The starting design is a helical minibinder of 65 residues, set against a DUF3833 domain-containing protein from a Rhodospirillaceae bacterium. All structures and binding effects described here are computed, not measured.

Starting design: QDTDASLTKEELLEEGKDLFGFLFEMVREELRKNAGDKEAVAEIKEMRYRLAAQRRDFVRRVRAE

Target: MTIEKCTNVPQMFVIEDFFNGKTKAWGMFEDRFGNVRKQFSVDIDGRWDGKVLRLEENFTYIDGELENRIWTIKKEDGNKYKGYADDIIGTALGECGGNTLTWQYDMKIKINDRSINVHFNDRMYLQPEGVLLSKARVSKLGVEIGVVTLTFIKNKPNSAPENYIPSSRQAAFELRPEPIR

The two are predicted to dock like this:
């Protein structure tokens, strides 16, 4: 029986396909008591060259703080990935299965005047219409620190009708700096 | 592997000190925020007790290596 029912067939998550081009995400960090400590957006510029996926992530936090991270991600056999970035300790390890990616890494984060190494166990779930949901558990020494949740929306370069890139129309409107009020 | 390959025992103990210091500060903040809620305070104190046990276990494991 070929597919006659219009049901959502789970999409296969291929990270280089999803992240090639521009992506935007919104997320928050909740501590172990459930208090939202950080809220942010991420502008992601990805480039797949057939072997390596380079992701430039530009974070904008709700308090105006900025952060940048550049991932270099190599595809291995069997839908597996290895990733590297300046604040990642050792190698990030990823594996896709169905609509899911598991992504694990250790990251150096700064608290006050000190750096600590934490572990991220991230799970990402591809949805229809270019949406990706993710939940990352953050821990250290087996102790939960908090959870990061993110929603990603894929933006395709030069693929949008006029209604897909409304930001481009707003950018043309704002070619000069807005006066400060 | 859950740690970087070059950390010494002293460096691990220092990272643990920083981590548990941060986590106990979060506990103190939660206790202050919930001071009038006896059920919440009891739950936070249980988390504090378990966190203290985790700290002692961590230090013991690192020093035994």
């Amino acid at each position: 029986m070929t597919i006659e029912k219009c049901t959502n067939v789970p999409q296969m998550f291929v990270i280089e396909d999803f992240f090639n081009g521009k992506t935007k995400a919104w997320g928050m960090f909740e501590d172990r008591f459930g208090n939202v400590r950080k809220q942010f957006s991420v502008d992601i510029d990805g480039r797949w060259d057939g072997k390596v996926l380079r992701l430039e992530e530009n974070f904008t936090y709700i308090d105006g703080e900025l952060e940048n991270r550049i991932w270099t991600i190599k595809k291995e056999d069997g839908n597996k990935y290895k990733g590297y970035a300046d604040d990642i300790i050792g190698t990030a390890l990823g594996e896709c299965g169905g609509n899911t990616l598991t992504w694990q890494y250790d990251m150096k984060i700064k608290i006050n005047d000190r750096s600590i190494n934490v572990h991220f166990n991230d799970r990402m779930y591809l949805q229809p219409e270019g949406v990706l949901l993710s939940k990352a558990r953050v821990s250290k020494l087996g102790v939960e620190i908090g959870v990061v949740t993110l929603t990603f929306i894929k933006n395709k370069p030069n693929s949008a009708p006029e209604n897909y890139i409304p930001s481009s129309r707003q950018a043309a409107f704002e070619l000069r700096p807005e006066p400060i009020r | 592997q859950d740690t970087d390959a070059s950390l010494t025992k002293e460096e691990l103990l220092e990272e643990g000190k920083d981590l548990f210091g941060f986590l106990f500060e979060m506990v103190r903040e939660e206790l202050r925020k919930n001071a009038g809620d006896k059920e919440a305070v009891a739950e936070i104190k249980e988390m504090r007790y378990r966190l203290a046990a985790q700290r002692r276990d961590f230090v013991r494991r690192v020093r035994a290596e």

The binder's second helix makes most of the contact. Its Glu15 and Asp18 form salt bridges with target Lys140 and Arg114, while its Leu19, Phe20, Phe22 and Leu23 cover a largely hydrophobic surface that includes target Ile111, Leu141, Val143 and Ile145. Binder Met26 and Glu30 meet the target's loop residue Phe33. From the third helix, Met47 also touches target Phe33, and Phe58 rests on target Leu141. Each mutant is compared with the incumbent, the best design so far.

Binder Gly16 grazes target Leu141, which Phe58 also contacts. Is the Gly16Ile, Phe58Arg mutant predicted to be a stronger or weaker binder than the incumbent?

Prediction: Weaker. No reliable bound arrangement emerges. Isoleucine may crowd the space glycine leaves, and arginine may put a charge against a hydrophobic side chain, but the two effects cannot be separated.

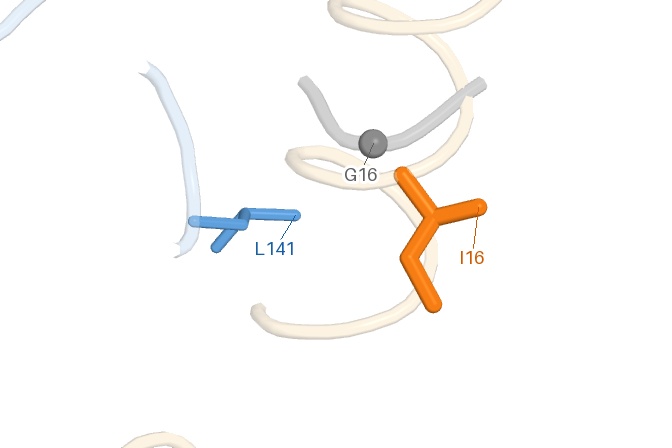
Gly16Ile beside target Leu141, with the old side chain in gray, the new in orange and the target in blue. Dashes in these pictures mark polar contacts in a single prediction; some don't hold up in repeat predictions, and the text doesn't count them.

Binder Leu23 lies against Val143 on a target strand. True or false: Leu23Asp would cost the binder some predicted binding.

Prediction: True, binding is lost. The mutant cannot be placed on the target with confidence. A short, charged side chain is probably a poor partner for valine, since burying it means stripping away water.

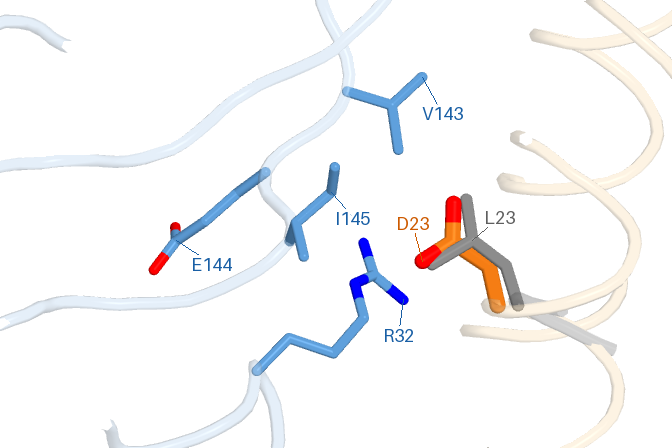
Leu23Asp laid onto the earlier pose, with target Arg32, Val143, Glu144 and Ile145.

Gln54, on the binder's third helix, only brushes target Val143. Is the Gln54Trp mutant predicted to bind more strongly?

Prediction: No, it appears comparable. Tryptophan settles on target Val143 and the binder shifts: its Phe22 gains target Ile145 while its Phe20 loses Val143. These effects may cancel.

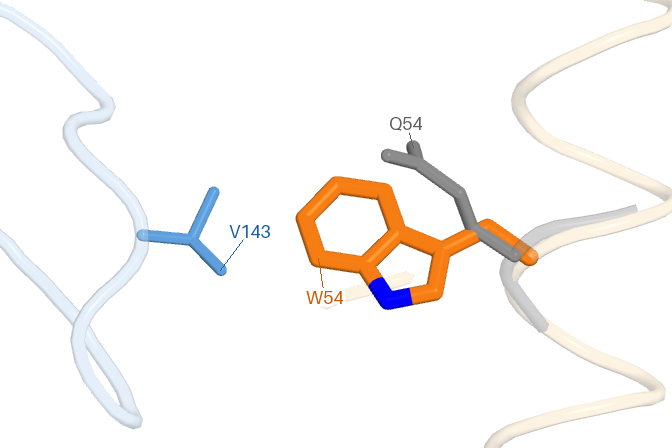
Gln54Trp near target Val143, with the old binder laid onto the new pose.

Binder Phe22 touches target Ile111, while binder Glu30 touches target Phe33 and hydrogen-bonds to target Asn35. Should we expect the Phe22Ile, Glu30Met mutant to be stronger or weaker than the incumbent?

Prediction: Far stronger, and it becomes the incumbent. In a shifted pose, Ile22 reaches both target Ile111 and Ile116, and Met30 keeps the Phe33 contact without the hydrogen bond. Binder Leu23 and Met26 gain contacts with target Arg32 and Arg37, respectively. Better hydrophobic fit is a plausible reason, though neither change can be credited alone.

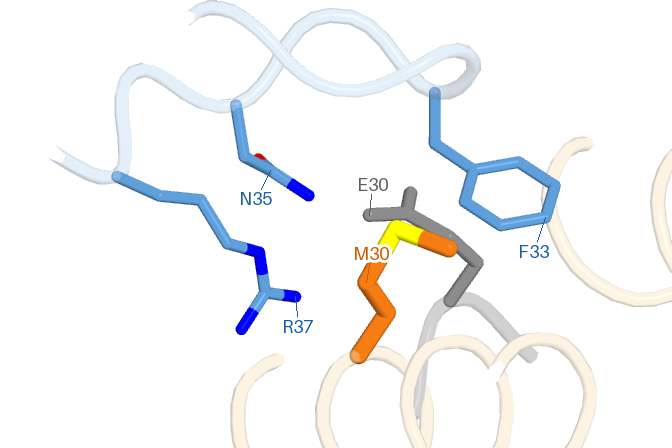
Glu30Met with target Phe33, Asn35 and Arg37.

Leu12, early in the binder's second helix, scarcely reaches target Leu141. True or false: Leu12Lys would reduce predicted binding.

Prediction: False; it gains binding, and the change is carried forward. Lys12 lies against target Leu141, as binder Asp4 now does, although binder Met26 loses target Arg37 and binder Gln54 loses target Val143. Lysine's long hydrocarbon stem probably supplies reach while its charged tip stays in water.

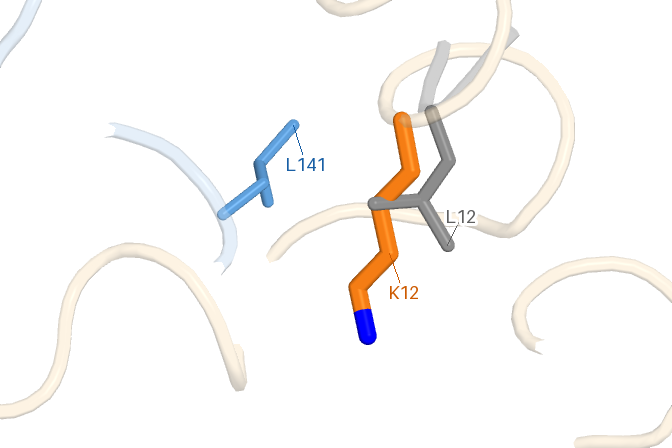
Leu12Lys beside target Leu141.

Binder Glu15 leans on target Lys140 and forms a salt bridge with it. Is Glu15Tyr predicted to strengthen binding?

Prediction: No, the mutant appears to bind more weakly. Tyrosine touches target Ile116, Asn117 and Lys140, and binder Phe58 gains target Val143, but the salt bridge is gone. The charge pair seems to be worth more than the added packing.

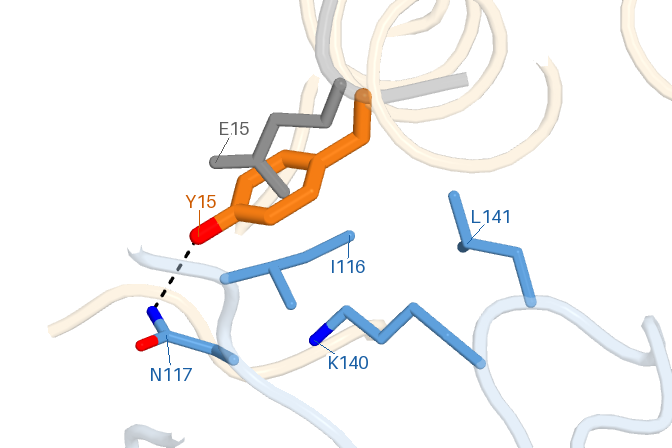
Glu15Tyr with target Ile116, Asn117, Lys140 and Leu141.

At the binder's N-terminus, Gln1 skims target Gly90, Thr91, Leu93 and Asp106, and Asp4 in the first helix touches target Leu141. Is the Gln1His, Asp4Ala mutant modelled as stronger or weaker?

Prediction: Neither, about on par with the incumbent. His1 just grazes target Gly90, and Ala4 has no lasting contact. This suggests that neither original side chain contributes much in this design.

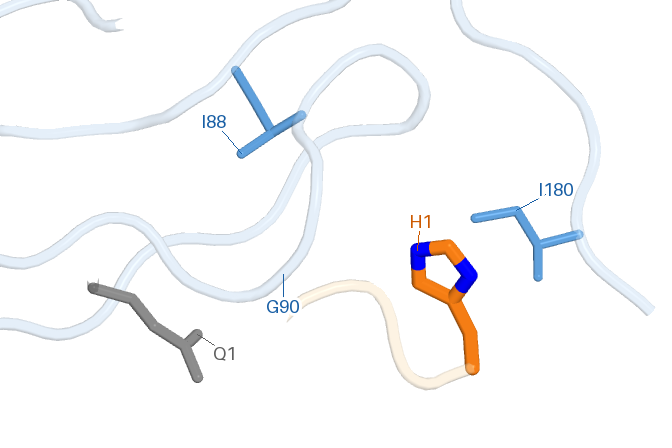
Gln1His with target Ile88, Gly90 and Ile180, the old binder laid onto the new pose.

Binder Met47 reaches from the third helix to target Phe33. True or false: Met47Phe would cost some predicted binding.

Prediction: True, binding is lost. The new ring still touches target Phe33, so the contacts do not explain the result. Flexible methionine may simply fit more comfortably.

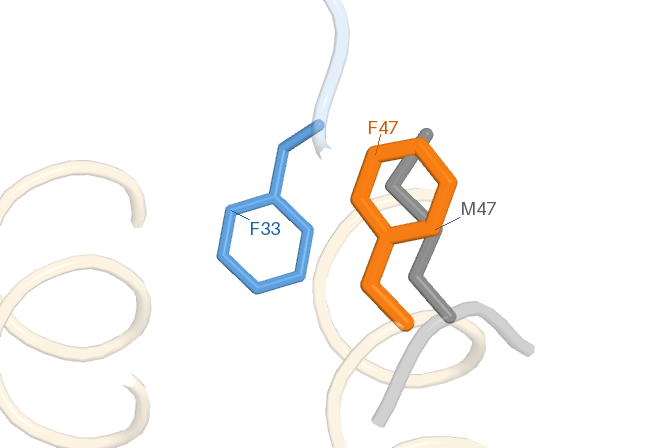
Met47Phe beside target Phe33.

In the incumbent, binder Leu23 rests on target Arg32. Is the Leu23Met mutant predicted to bind more strongly?

Prediction: No, it appears comparable. Methionine keeps target Arg32 and adds Phe33 and Val143, but binder Ile22 loses target Ile111. The position seems to accept either hydrophobic side chain, and leucine stays.

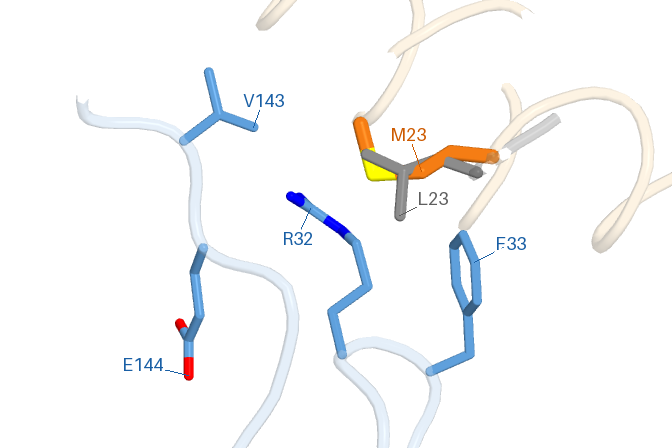
Leu23Met with target Arg32, Phe33, Val143 and Glu144.

Glu15Asp shortens the binder side chain that pairs with target Lys140. Is this mutant expected to be stronger or weaker than the incumbent?

Prediction: Neither, roughly level with it. Aspartate keeps both the packing and the salt bridge, and binder Leu19 gains target Ile116. Set beside the tyrosine result, this suggests that negative charge matters more here than length. Glu15 stays.

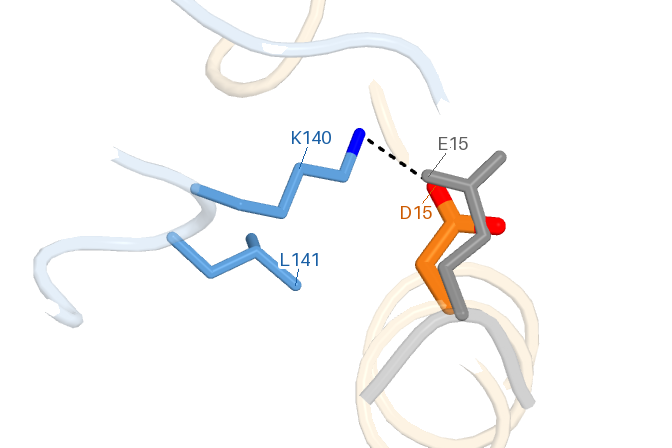
Glu15Asp with target Lys140 and Leu141.

Thr3, in the binder's first helix, hydrogen-bonds to target Asp106. True or false: Thr3Tyr would give up some predicted binding.

Prediction: False; it gains binding and becomes the incumbent. Tyrosine nestles against target Ile89, Asp106 and Asn117, with a backbone hydrogen bond to Asp106 and another hydrogen bond to Asn117. Binder Gln1 and Asp2 add backbone hydrogen bonds to target His119 and Asp106, respectively, and Gln1 also lies against that histidine. The large ring with its polar tip probably anchors the whole N-terminus.

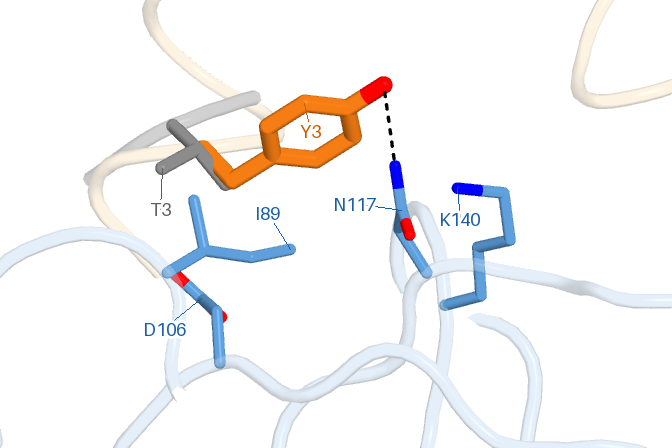
Thr3Tyr with target Ile89, Asp106, Asn117 and Lys140.

Binder Asp18 forms a salt bridge with target Arg114, and binder Gln54 now hydrogen-bonds to target Arg32. Is the Asp18Ile, Gln54Glu mutant predicted to bind more strongly?

Prediction: No, it appears comparable. Ile18 only brushes target Arg114, Ser115 and Ile116, while Glu54 forms a salt bridge with target Arg32. Binder Asp4 gains target Lys140, but the binder's first two residues lose their backbone hydrogen bonds. One salt bridge may compensate for the other, though neither change is tested alone.

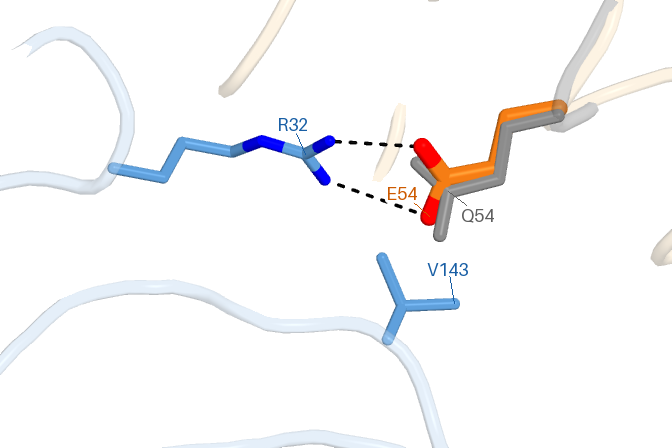
Gln54Glu with target Arg32 and Val143.

Binder Lys12 lies along target Leu141. Is the Lys12Ile mutant computed to be a stronger or weaker binder?

Prediction: Weaker. Like the original leucine, isoleucine hardly reaches target Leu141, which supports the idea that length matters here. Binder Gln1 also loses its hold on target His119, and binder Asp2 its backbone hydrogen bond to target Asp106.

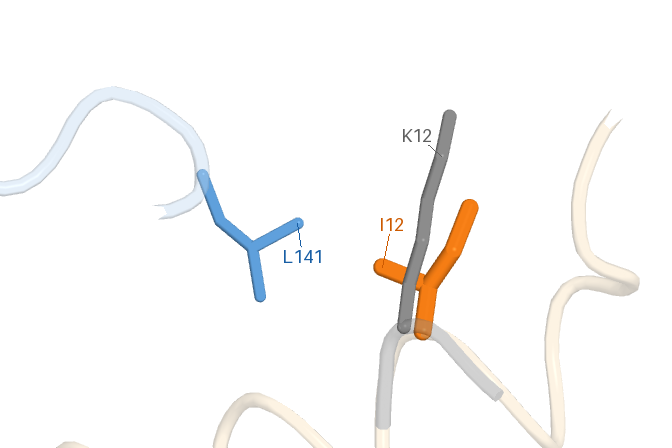
Lys12Ile beside target Leu141.

Asp18Glu lengthens the binder's salt-bridge partner for target Arg114. True or false: this change would cost predicted binding.

Prediction: False; binding is retained, and the incumbent stays. The salt bridge survives, probably because either acid can reach the flexible arginine. Binder Gln1 loses target His119, and binder Asp2 swaps its backbone hydrogen bond to target Asp106 for a close approach of like charges, with no evident net cost.

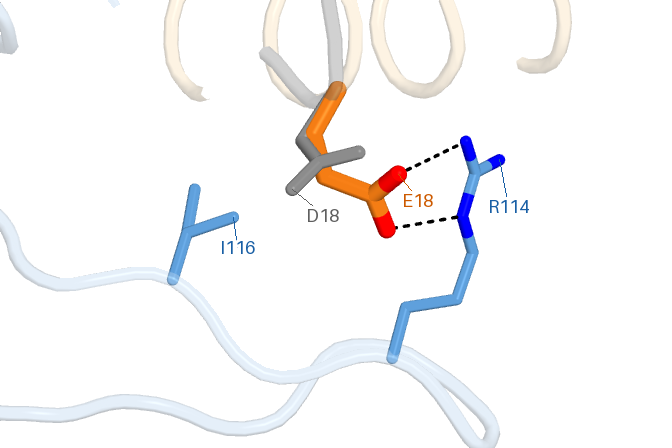
Asp18Glu with target Arg114 and Ile116.

Binder Phe20 touches target Val143, and binder Ile22 sits among target Ile111, Arg114 and Ile116. Is the Phe20Leu, Ile22Gln mutant predicted to bind more strongly?

Prediction: No, it appears to bind far more weakly. No dependable pose is found. A smaller side chain at position 20 and a polar one at 22 may undermine the hydrophobic centre of the interface, but each change's share is unknown.

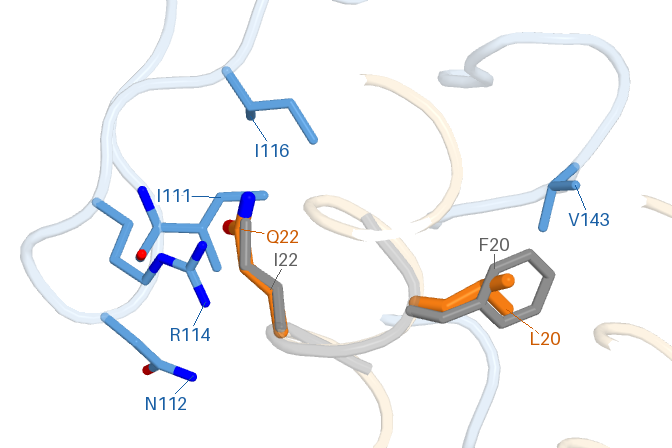
Phe20Leu and Ile22Gln laid onto the earlier pose, with target Ile111, Asn112, Arg114, Ile116 and Val143.

The best design overall carries Thr3Tyr, Leu12Lys, Phe22Ile and Glu30Met. It is predicted to bind far better than the start, with a confidently modelled interface.

Final design: QDYDASLTKEEKLEEGKDLFGILFEMVREMLRKNAGDKEAVAEIKEMRYRLAAQRRDFVRRVRAE

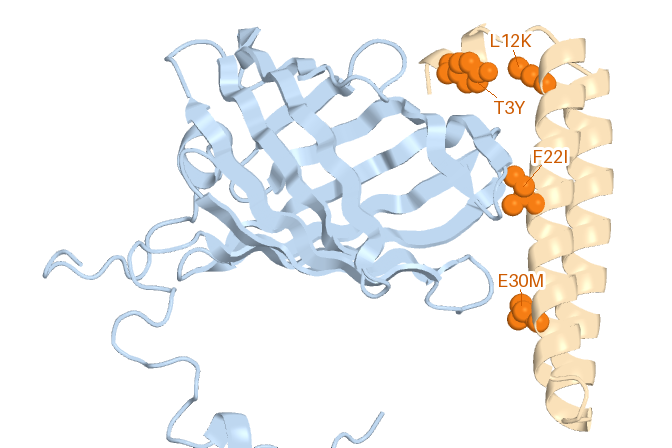
The final complex, with the target in pale blue, the binder in pale orange and side chains that differ from the start as orange spheres.

Against this target, the predictions favor a hydrophobic face on the binder's second helix. Its Leu19, Phe20 and Ile22 cover target Ile111, Ile116, Val143 and Ile145, while its Met26, Val27 and Met30, helped by Met47 from the third helix, gather around target Phe33. The evidence for Ile22 and Met30 is as a pair. Around this core, the predictions favor tyrosine at binder position 3, long lysine at 12, an acid at 15 facing target Lys140, and leucine or methionine at 23. Binder positions 1, 4, 18 and 54 appear to tolerate the changes tried.

The predictions disfavor isoleucine at binder position 12, tyrosine at 15, aspartate at 23 and phenylalanine at 47, as well as Gly16Ile with Phe58Arg and, especially, Phe20Leu with Ile22Gln.